# Reshaping a minibinder for an HTH luxR-type protein

Our target is the HTH luxR-type domain-containing protein from Candidatus Yonathbacteria bacterium.

Here is its sequence: MPHISPRKVNKQVLEKIYKLLFSAVSDRSISKKQQQAAFGELLTPTEKIMLGKRLAAVSMLSQGTSPYRVGKVLQLSETTTAKFQIKLKNGKFSNTSKLSKVLNKGPLQRYIENLFKPLPRYGTSPASLFKK

And here is our starting minibinder: GPLSPSEETVLRAAAAAALFESQLIDEVEEARESDPDVTDDDIEAARSVARGFFKALLAARANGGNEDAFFDAWSDDPDDDEILDLIEQILRQD

Here is the predicted structure of the unmutated complex.
Amino acid sequence: MPHISPRKVNKQVLEKIYKLLFSAVSDRSISKKQQQAAFGELLTPTEKIMLGKRLAAVSMLSQGTSPYRVGKVLQLSETTTAKFQIKLKNGKFSNTSKLSKVLNKGPLQRYIENLFKPLPRYGTSPASLFKK
Amino acid sequence: GPLSPSEETVLRAAAAAALFESQLIDEVEEARESDPDVTDDDIEAARSVARGFFKALLAARANGGNEDAFFDAWSDDPDDDEILDLIEQILRQD
Repeated sequence: MPHISPRKVNKQVLEKIYKLLFSAVSDRSISKKQQQAAFGELLTPTEKIMLGKRLAAVSMLSQGTSPYRVGKVLQLSETTTAKFQIKLKNGKFSNTSKLSKVLNKGPLQRYIENLFKPLPRYGTSPASLFKK
Repeated sequence: GPLSPSEETVLRAAAAAALFESQLIDEVEEARESDPDVTDDDIEAARSVARGFFKALLAARANGGNEDAFFDAWSDDPDDDEILDLIEQILRQD
């Protein structure tokens, strides 16, 4: 059977692939430790830092912290933090803000820490960003 | 057959997003055990956040790991067409 070019990925193919991946990781045959290790292997060190900075920024902004202070704490430009604040006001982070409140963990620090527990040797873990 | 490097890049981003979603949902379910105000809407919020993370990963990887591309792309309910456009961009890099 001829192979279809990968450049023809459409919405239905993407949905099927994603549903298969989600089912595989949610299956009880993959332990929490294996999931955490796989997650750490699938991201570069820079991507882990970017995830932590973004979650922290949205949490801090939703709690009223100024873009200036967010930028100082997370080492982000004031322009970048202002963009996050605009997105927050426009409802682009309403679900992130909701999750922050639901989990009752202040910033998303503990939440992120649980995702990265098998990788504590990353010196720039997202958790360390919240302490400053 | 074997995956091209760009196909592997997309698949690895999707797998990371699926793992992130699973962990978010697990945390919401744990919170639900002690907080009656936690509902299925919070599960849907977790799914939306994970989709935003998926788009942000694709944007960074489509642009050489660029931090600004990651931050500019992330939102809590990305349009599927935006995700597909980024996938096509990555696949063209082979």

Every structure and every change in binding you will hear about is a computer's prediction, and none has been measured.

## Trial 1: Arg61Tyr

We begin in the binder's second helix, and after Arg61Tyr the binder is predicted to bind far more loosely. The arginine forms a salt bridge with target Glu47 and a hydrogen bond to the backbone of target Leu42. Tyrosine still hydrogen-bonds to Glu47, but the charge pairing and the backbone bond are gone, which probably explains much of the loss. So the starting design remains our template, meaning the best design so far, on which each swap is made.

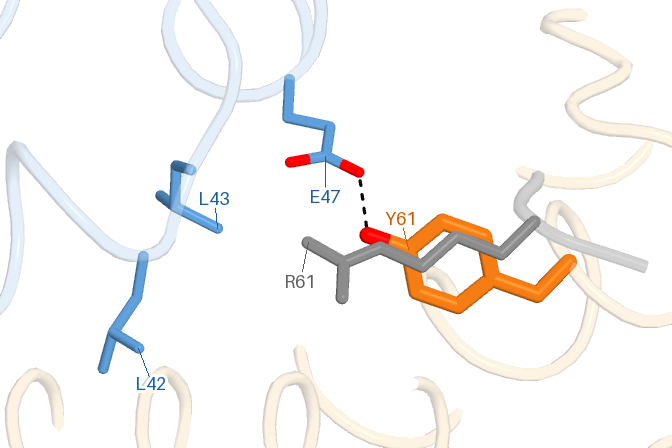
Binder swap Arg61Tyr, with the old side chain in gray, the new one in orange, and target Leu42, Leu43 and Glu47 in blue. These views use one predicted model apiece and draw its polar contacts as dashes; a bond that most other predictions lack is treated as absent in the text.

## Trial 2: Leu19Glu

It seems from the prediction that the Leu19Glu variant binds the target far less strongly than the template. This first-helix leucine nestles among target Val25, Gln35, Ala38 and Phe39, a mostly greasy patch. Glutamate keeps only Phe39, and nearby binder Ala17 and Ala18 lose touch with target Tyr18. Presumably we pay both for lost packing and for drawing a charge out of water.

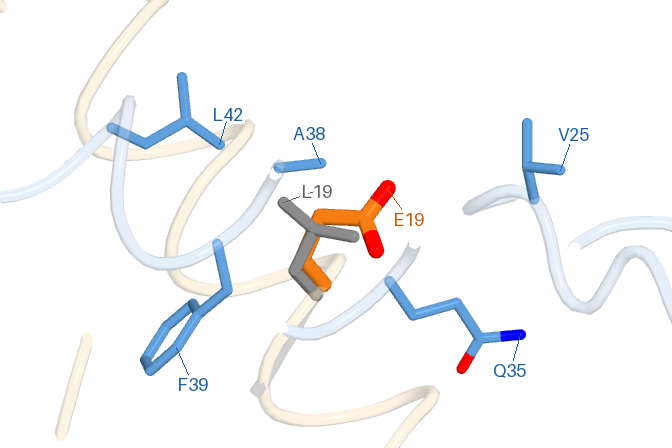
Leu19Glu on the binder, among target Val25, Gln35, Ala38 and Phe39.

## Trial 3: Leu19Asn

Now it is Leu19Asn whose consequences we follow: predicted binding worsens, though less than with glutamate. Asparagine touches target Phe39 and hydrogen-bonds to the backbone of target Gln35, but gives up the target's Val25 and Ala38. Taken together, these swaps suggest that losing leucine's hydrophobic fit is costly, and that a charge adds to the cost. We keep the leucine.

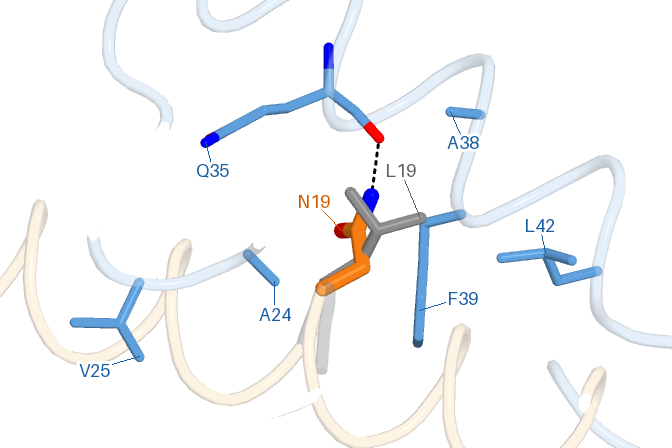
Leu19Asn on the binder, with target Val25, Gln35, Ala38 and Phe39.

## Trial 4: Asp76Trp

For this binder, Asp76Trp is predicted to hinder binding severely. The aspartate sits in the loop after the third helix. It pairs with target Arg54 and hydrogen-bonds to the target's backbone at Lys92, Ser94, Asn95 and Thr96, as well as to that threonine's side chain. A bulky indole is unlikely to replace a small carboxylate in such a network. The variant cannot be placed reliably on the target, however, so its own contacts are unknown.

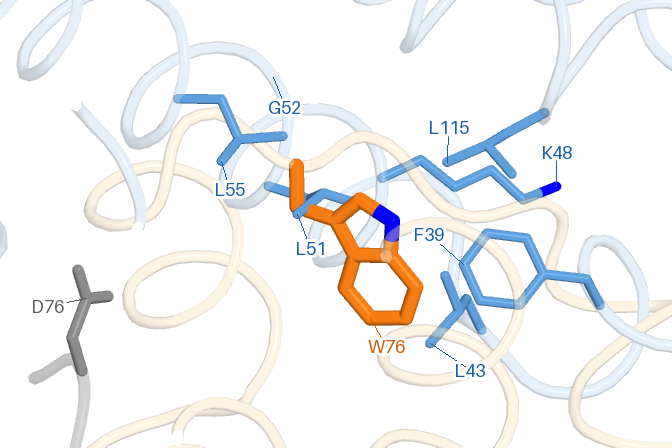
The binder's Asp76Trp variant laid onto the template's pose, with target Phe39, Leu43, Leu51 and Leu55 drawn.

## Trial 5: Arg12His

For the Arg12His variant, computed affinity stays about level with the template's. In the first helix, the arginine leans on target Leu42 and hydrogen-bonds to the backbone of target Glu41. Histidine retains the Leu42 contact and drops the bond, so that bond appears dispensable. With nothing gained, the arginine stays.

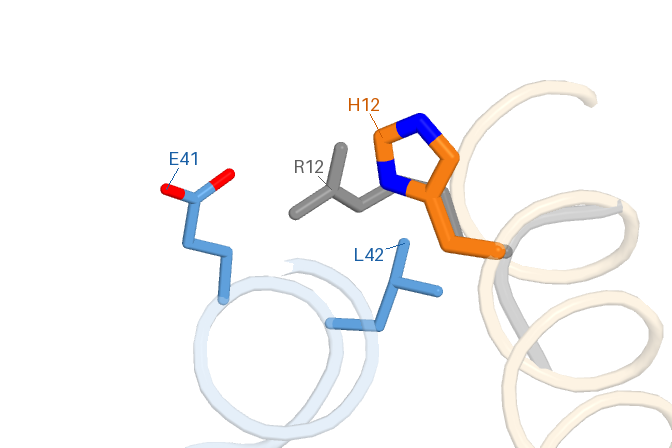
Arg12His on the binder, beside target Glu41 and Leu42.

## Trial 6: Gln23Met

After Gln23Met, the binder is predicted to bind more tightly. The glutamine, also in the first helix, only grazes target Gln35 and Gln36, whereas methionine settles against target Phe39 and Tyr111. A flexible, nonpolar side chain suits those aromatic rings, and that is a plausible source of the gain. Other contacts appear too, including a hydrogen bond from binder Ser22 to target Gln35 and a salt bridge from binder Glu30 to target Lys32. We carry Met23 forward in the template.

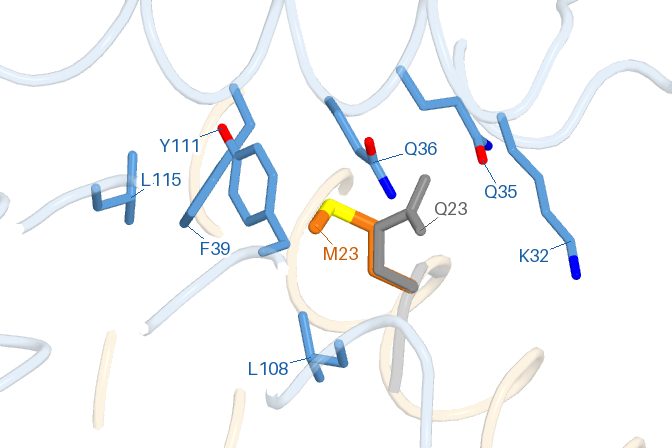
Gln23Met on the binder, with target Gln35, Gln36, Phe39 and Tyr111.

## Trial 7: Glu27Leu

The Glu27Leu variant seems, as modelled, to bind about as strongly as our new template. One turn further along the helix, the glutamate lies against target Leu103, Gly106, Pro107 and Leu108, and hydrogen-bonds to the backbone of the last. Leucine gives up that bond and rests on target Leu103, Pro107 and Tyr111. The new hydrophobic contact may simply offset what is lost, and we leave the template alone.

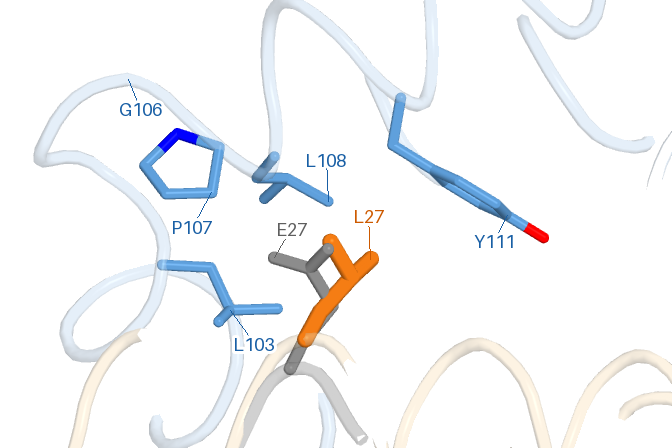
Glu27Leu on the binder, near target Leu103, Pro107, Leu108 and Tyr111.

## Trial 8: Leu84Ile

Next it is Leu84Ile that concerns us, and predicted binding holds. From the fourth helix, leucine touches target Arg7, Val9, Asn10, Lys11 and Leu14. Isoleucine, just as greasy but differently branched, keeps the middle of that stretch and loses Arg7 and Leu14. This site apparently tolerates a small change of shape, but the swap is not adopted.

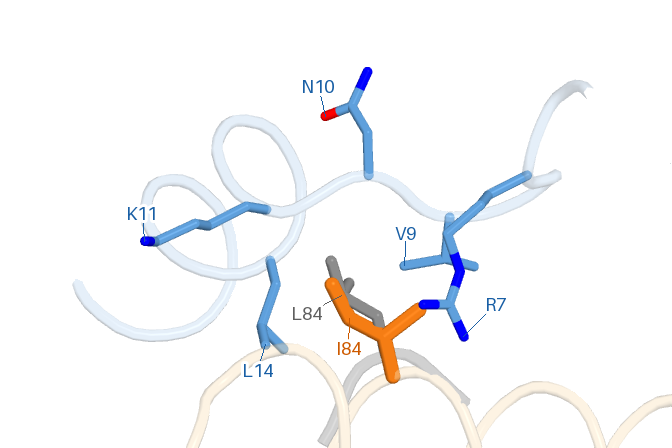
Leu84Ile on the binder, alongside target Arg7, Val9, Asn10, Lys11 and Leu14.

## Trial 9: Ala16Met

For this binder, Ala16Met is expected to hinder binding badly. The little first-helix alanine fits against target Phe39 and Leu42. Methionine reaches target Leu42 and Leu43, but notice what happens around it. Binder Phe53 and Leu57 both lose target Leu43, and binder Arg61 loses its bond to the target's backbone. The longer side chain seems to crowd out contacts that the second helix already makes.

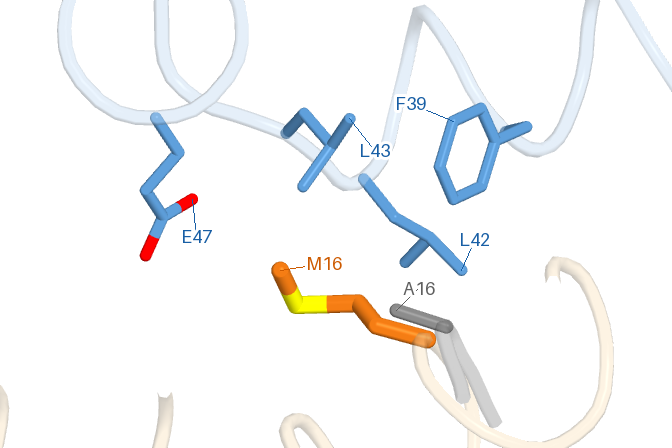
Ala16Met on the binder, facing target Phe39, Leu42 and Leu43.

## Trial 10: Phe53Asp

For the Phe53Asp variant, predicted affinity falls steeply relative to the template. The phenylalanine projects from the second helix into a hydrophobic cluster of target Phe39, Leu43 and Leu51. With aspartate we get no trustworthy arrangement of the complex to inspect. A reasonable inference is that a short, charged side chain neither fills the ring's space nor suits its oily surroundings.

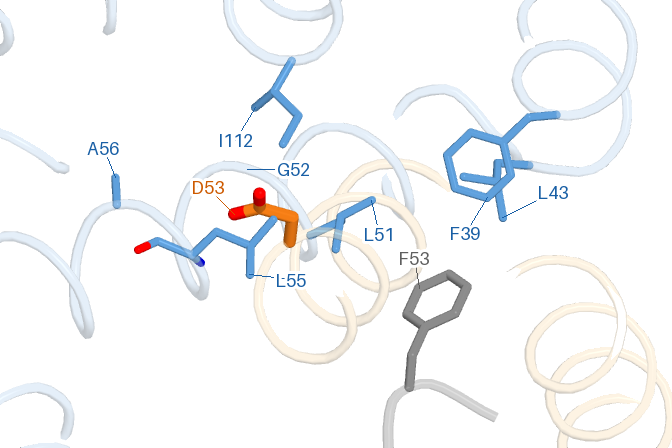
The binder's Phe53Asp variant overlaid on the template's pose, with target Phe39, Leu43 and Leu51.

## Trial 11: Leu24Pro

After Leu24Pro, the binder is expected to bind more loosely. Leucine contacts target Leu108, while proline merely skims target Leu99 and Leu103. Further off, binder Phe71 and Trp74 lose their backbone hydrogen bonds to target Arg54. Remember that proline lacks the amide hydrogen a helix relies on, so it may distort the first helix and shift how the binder sits. Leucine stays.

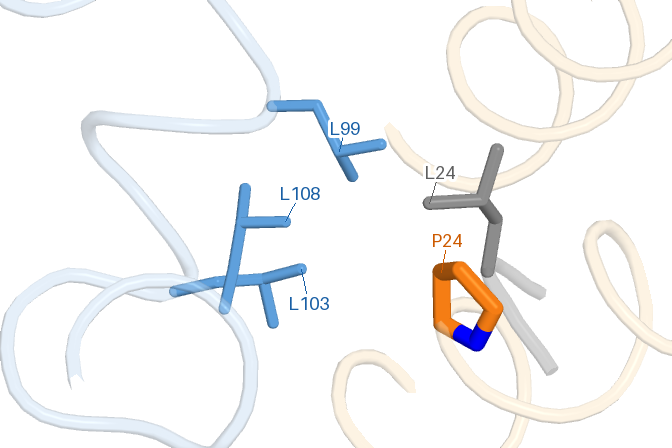
Leu24Pro on the binder, with target Leu99, Leu103 and Leu108.

## Trial 12: Ala17Tyr

It seems from the computation that the Ala17Tyr variant binds about as strongly as the template. This first-helix alanine uses its backbone to hydrogen-bond with target Tyr18. The new tyrosine, for all its size, hardly meets that residue, and the bond is no longer seen. The ring apparently finds little to engage, so we keep alanine.

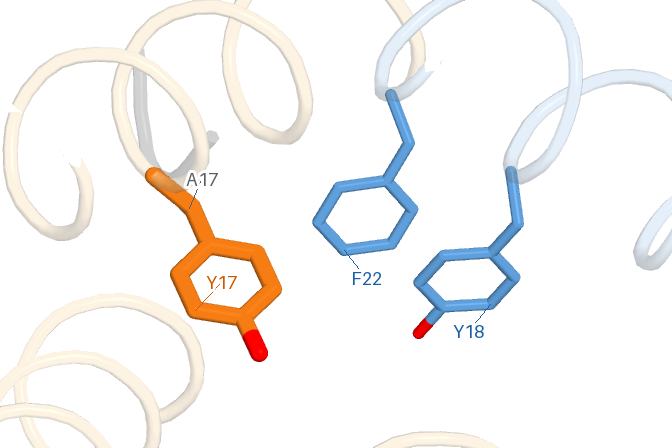
Ala17Tyr on the binder, near target Tyr18 and Phe22.

## Trial 13: Ala60Met

Here it is Ala60Met whose effect we examine: predicted binding improves. Alanine, in the second helix, scarcely reaches target Met50. Methionine spans the gap and lies against target Thr46, Glu47 and Met50, with no contacts lost elsewhere. Compare binder position 16, where the same swap displaces its neighbours' contacts. Here there seems to be free space to fill, and Met60 joins Met23 in the template.

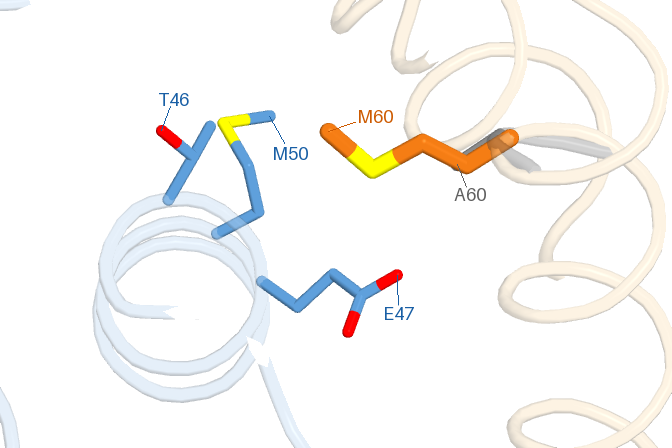
Ala60Met on the binder, opposite target Thr46, Glu47 and Met50.

## Trial 14: Leu11Lys

For this binder, Leu11Lys hinders modelled binding. The first-helix leucine only brushes target Ile17 and Leu21, and lysine makes similarly faint contact with Leu21. A salt bridge between binder Asp81 and target Arg7 disappears, but the local contacts don't really explain the result. We set this swap aside.

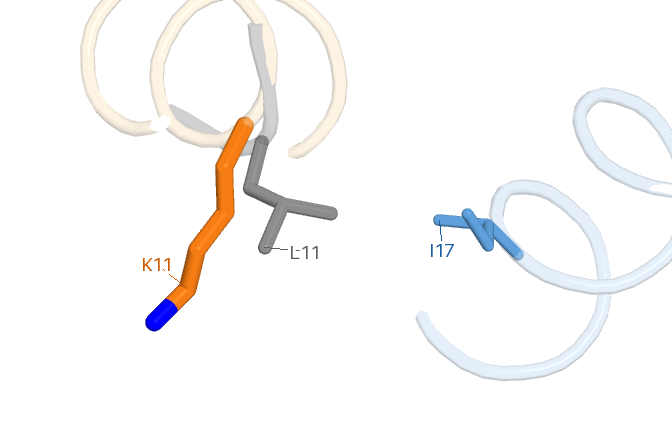
Leu11Lys on the binder, with target Ile17.

## Trial 15: Ile83Val

For the Ile83Val variant, expected affinity falls below the template's. Curiously, valine at this fourth-helix position makes fuller contact with target Leu14 than isoleucine does. The losses come in the first helix, where binder Ala17 and Ala18 let go of target Tyr18. Perhaps isoleucine's extra carbon helps support that part of the binder. The template keeps it.

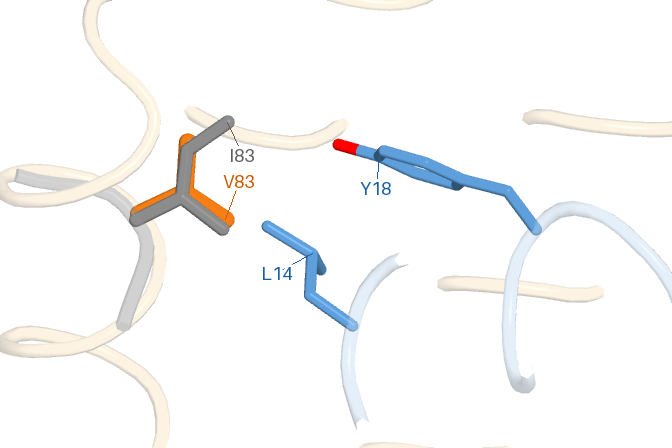
Ile83Val on the binder, beside target Leu14 and Tyr18.

## Trial 16: Ala16Asp

After Ala16Asp, the binder is predicted to bind much more loosely. We are back at the alanine tucked against target Phe39 and Leu42, and this time the variant's placement is too uncertain to read. Aspartate would bring both extra bulk and a charge into a snug, nonpolar spot. Since methionine also fares badly, the simplest reading is that this position needs to stay small.

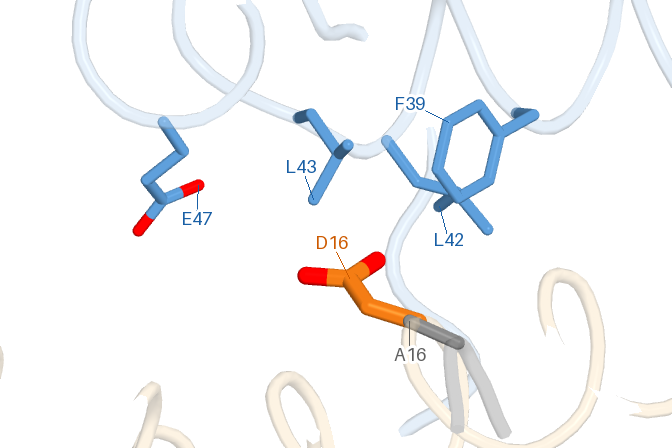
The binder's Ala16Asp variant superimposed on the template's pose, with target Phe39, Leu42, Leu43 and Glu47.

## Trial 17: Phe71Asp

It seems that the Phe71Asp variant, as modelled, binds the target more strongly than the template. The third-helix phenylalanine touches target Met50, Leu76, Thr80 and Phe84, and its backbone hydrogen-bonds to target Arg54. Of that packing, aspartate keeps only Phe84, but it forms a salt bridge with Arg54, and its backbone now bonds to target Lys87. Binder Trp74 also gains contact with target Phe93. Among these basic target residues, a complementary charge may be worth more than a ring. Asp71 goes into the template.

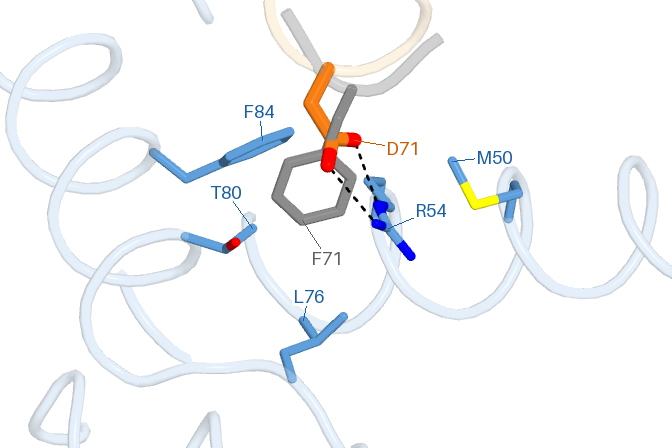
Phe71Asp on the binder, among target Met50, Arg54, Leu76, Thr80 and Phe84.

## Trial 18: Arg61Phe

It is Arg61Phe that we turn to now, and predicted binding worsens. Phenylalanine can form neither the salt bridge to target Glu47 nor the bond to the backbone of target Leu42, and it makes only glancing contact with target Leu43 and Glu47. Binder Arg12 picks up both lost interactions, which might be why the drop is milder than with tyrosine. Still, neither ring matches arginine, so we keep it.

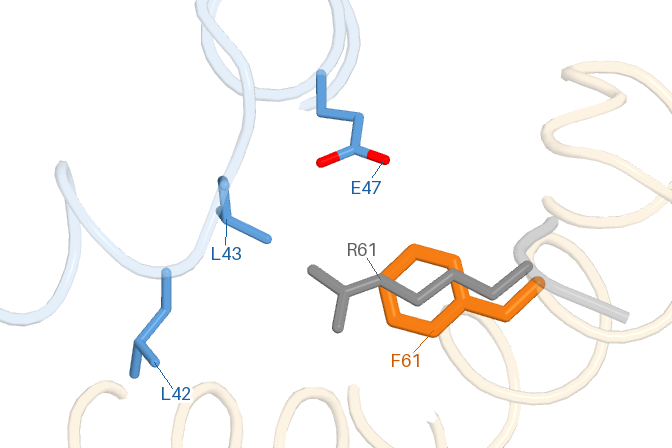
Arg61Phe on the binder, with target Leu42, Leu43 and Glu47.

## What this target wants

Our best design carries Gln23Met, Ala60Met and Phe71Asp, and it is predicted to bind far better than the one we start from.

Here is its sequence: GPLSPSEETVLRAAAAAALFESMLIDEVEEARESDPDVTDDDIEAARSVARGFFKALLAMRANGGNEDAFDDAWSDDPDDDEILDLIEQILRQD

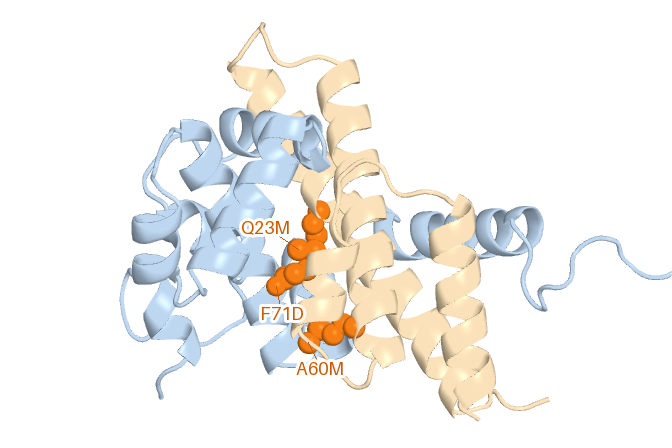
The whole final complex, with the target in pale blue, the binder in pale orange, and the side chains changed by Gln23Met, Ala60Met and Phe71Asp as orange spheres.

So what should you take home? The predictions favor a hydrophobic core around target Phe39, supplied by binder Leu19, Phe53 and Met23. They favor long, nonpolar side chains where a residue falls short of an available surface, as at binder positions 23 and 60. Around that core, they favor charges with well-placed partners: binder Arg61 against target Glu47, binder Asp71 against target Arg54, and binder Asp76 against the target's backbone from Ser94 to Thr96.

Binder positions 12, 17, 27 and 84 look more forgiving, although we have only a single swap to judge each by. Binder Leu11 and Ile83 appear to matter despite their slight contact with the target.

And what should you avoid? The predictions argue against polar or charged replacements at binder positions 19 and 53, aromatic rings in place of Arg61 or Asp76, and proline within the helix at position 24. At binder position 16, where the neighbours seem to leave little room, they favor keeping alanine.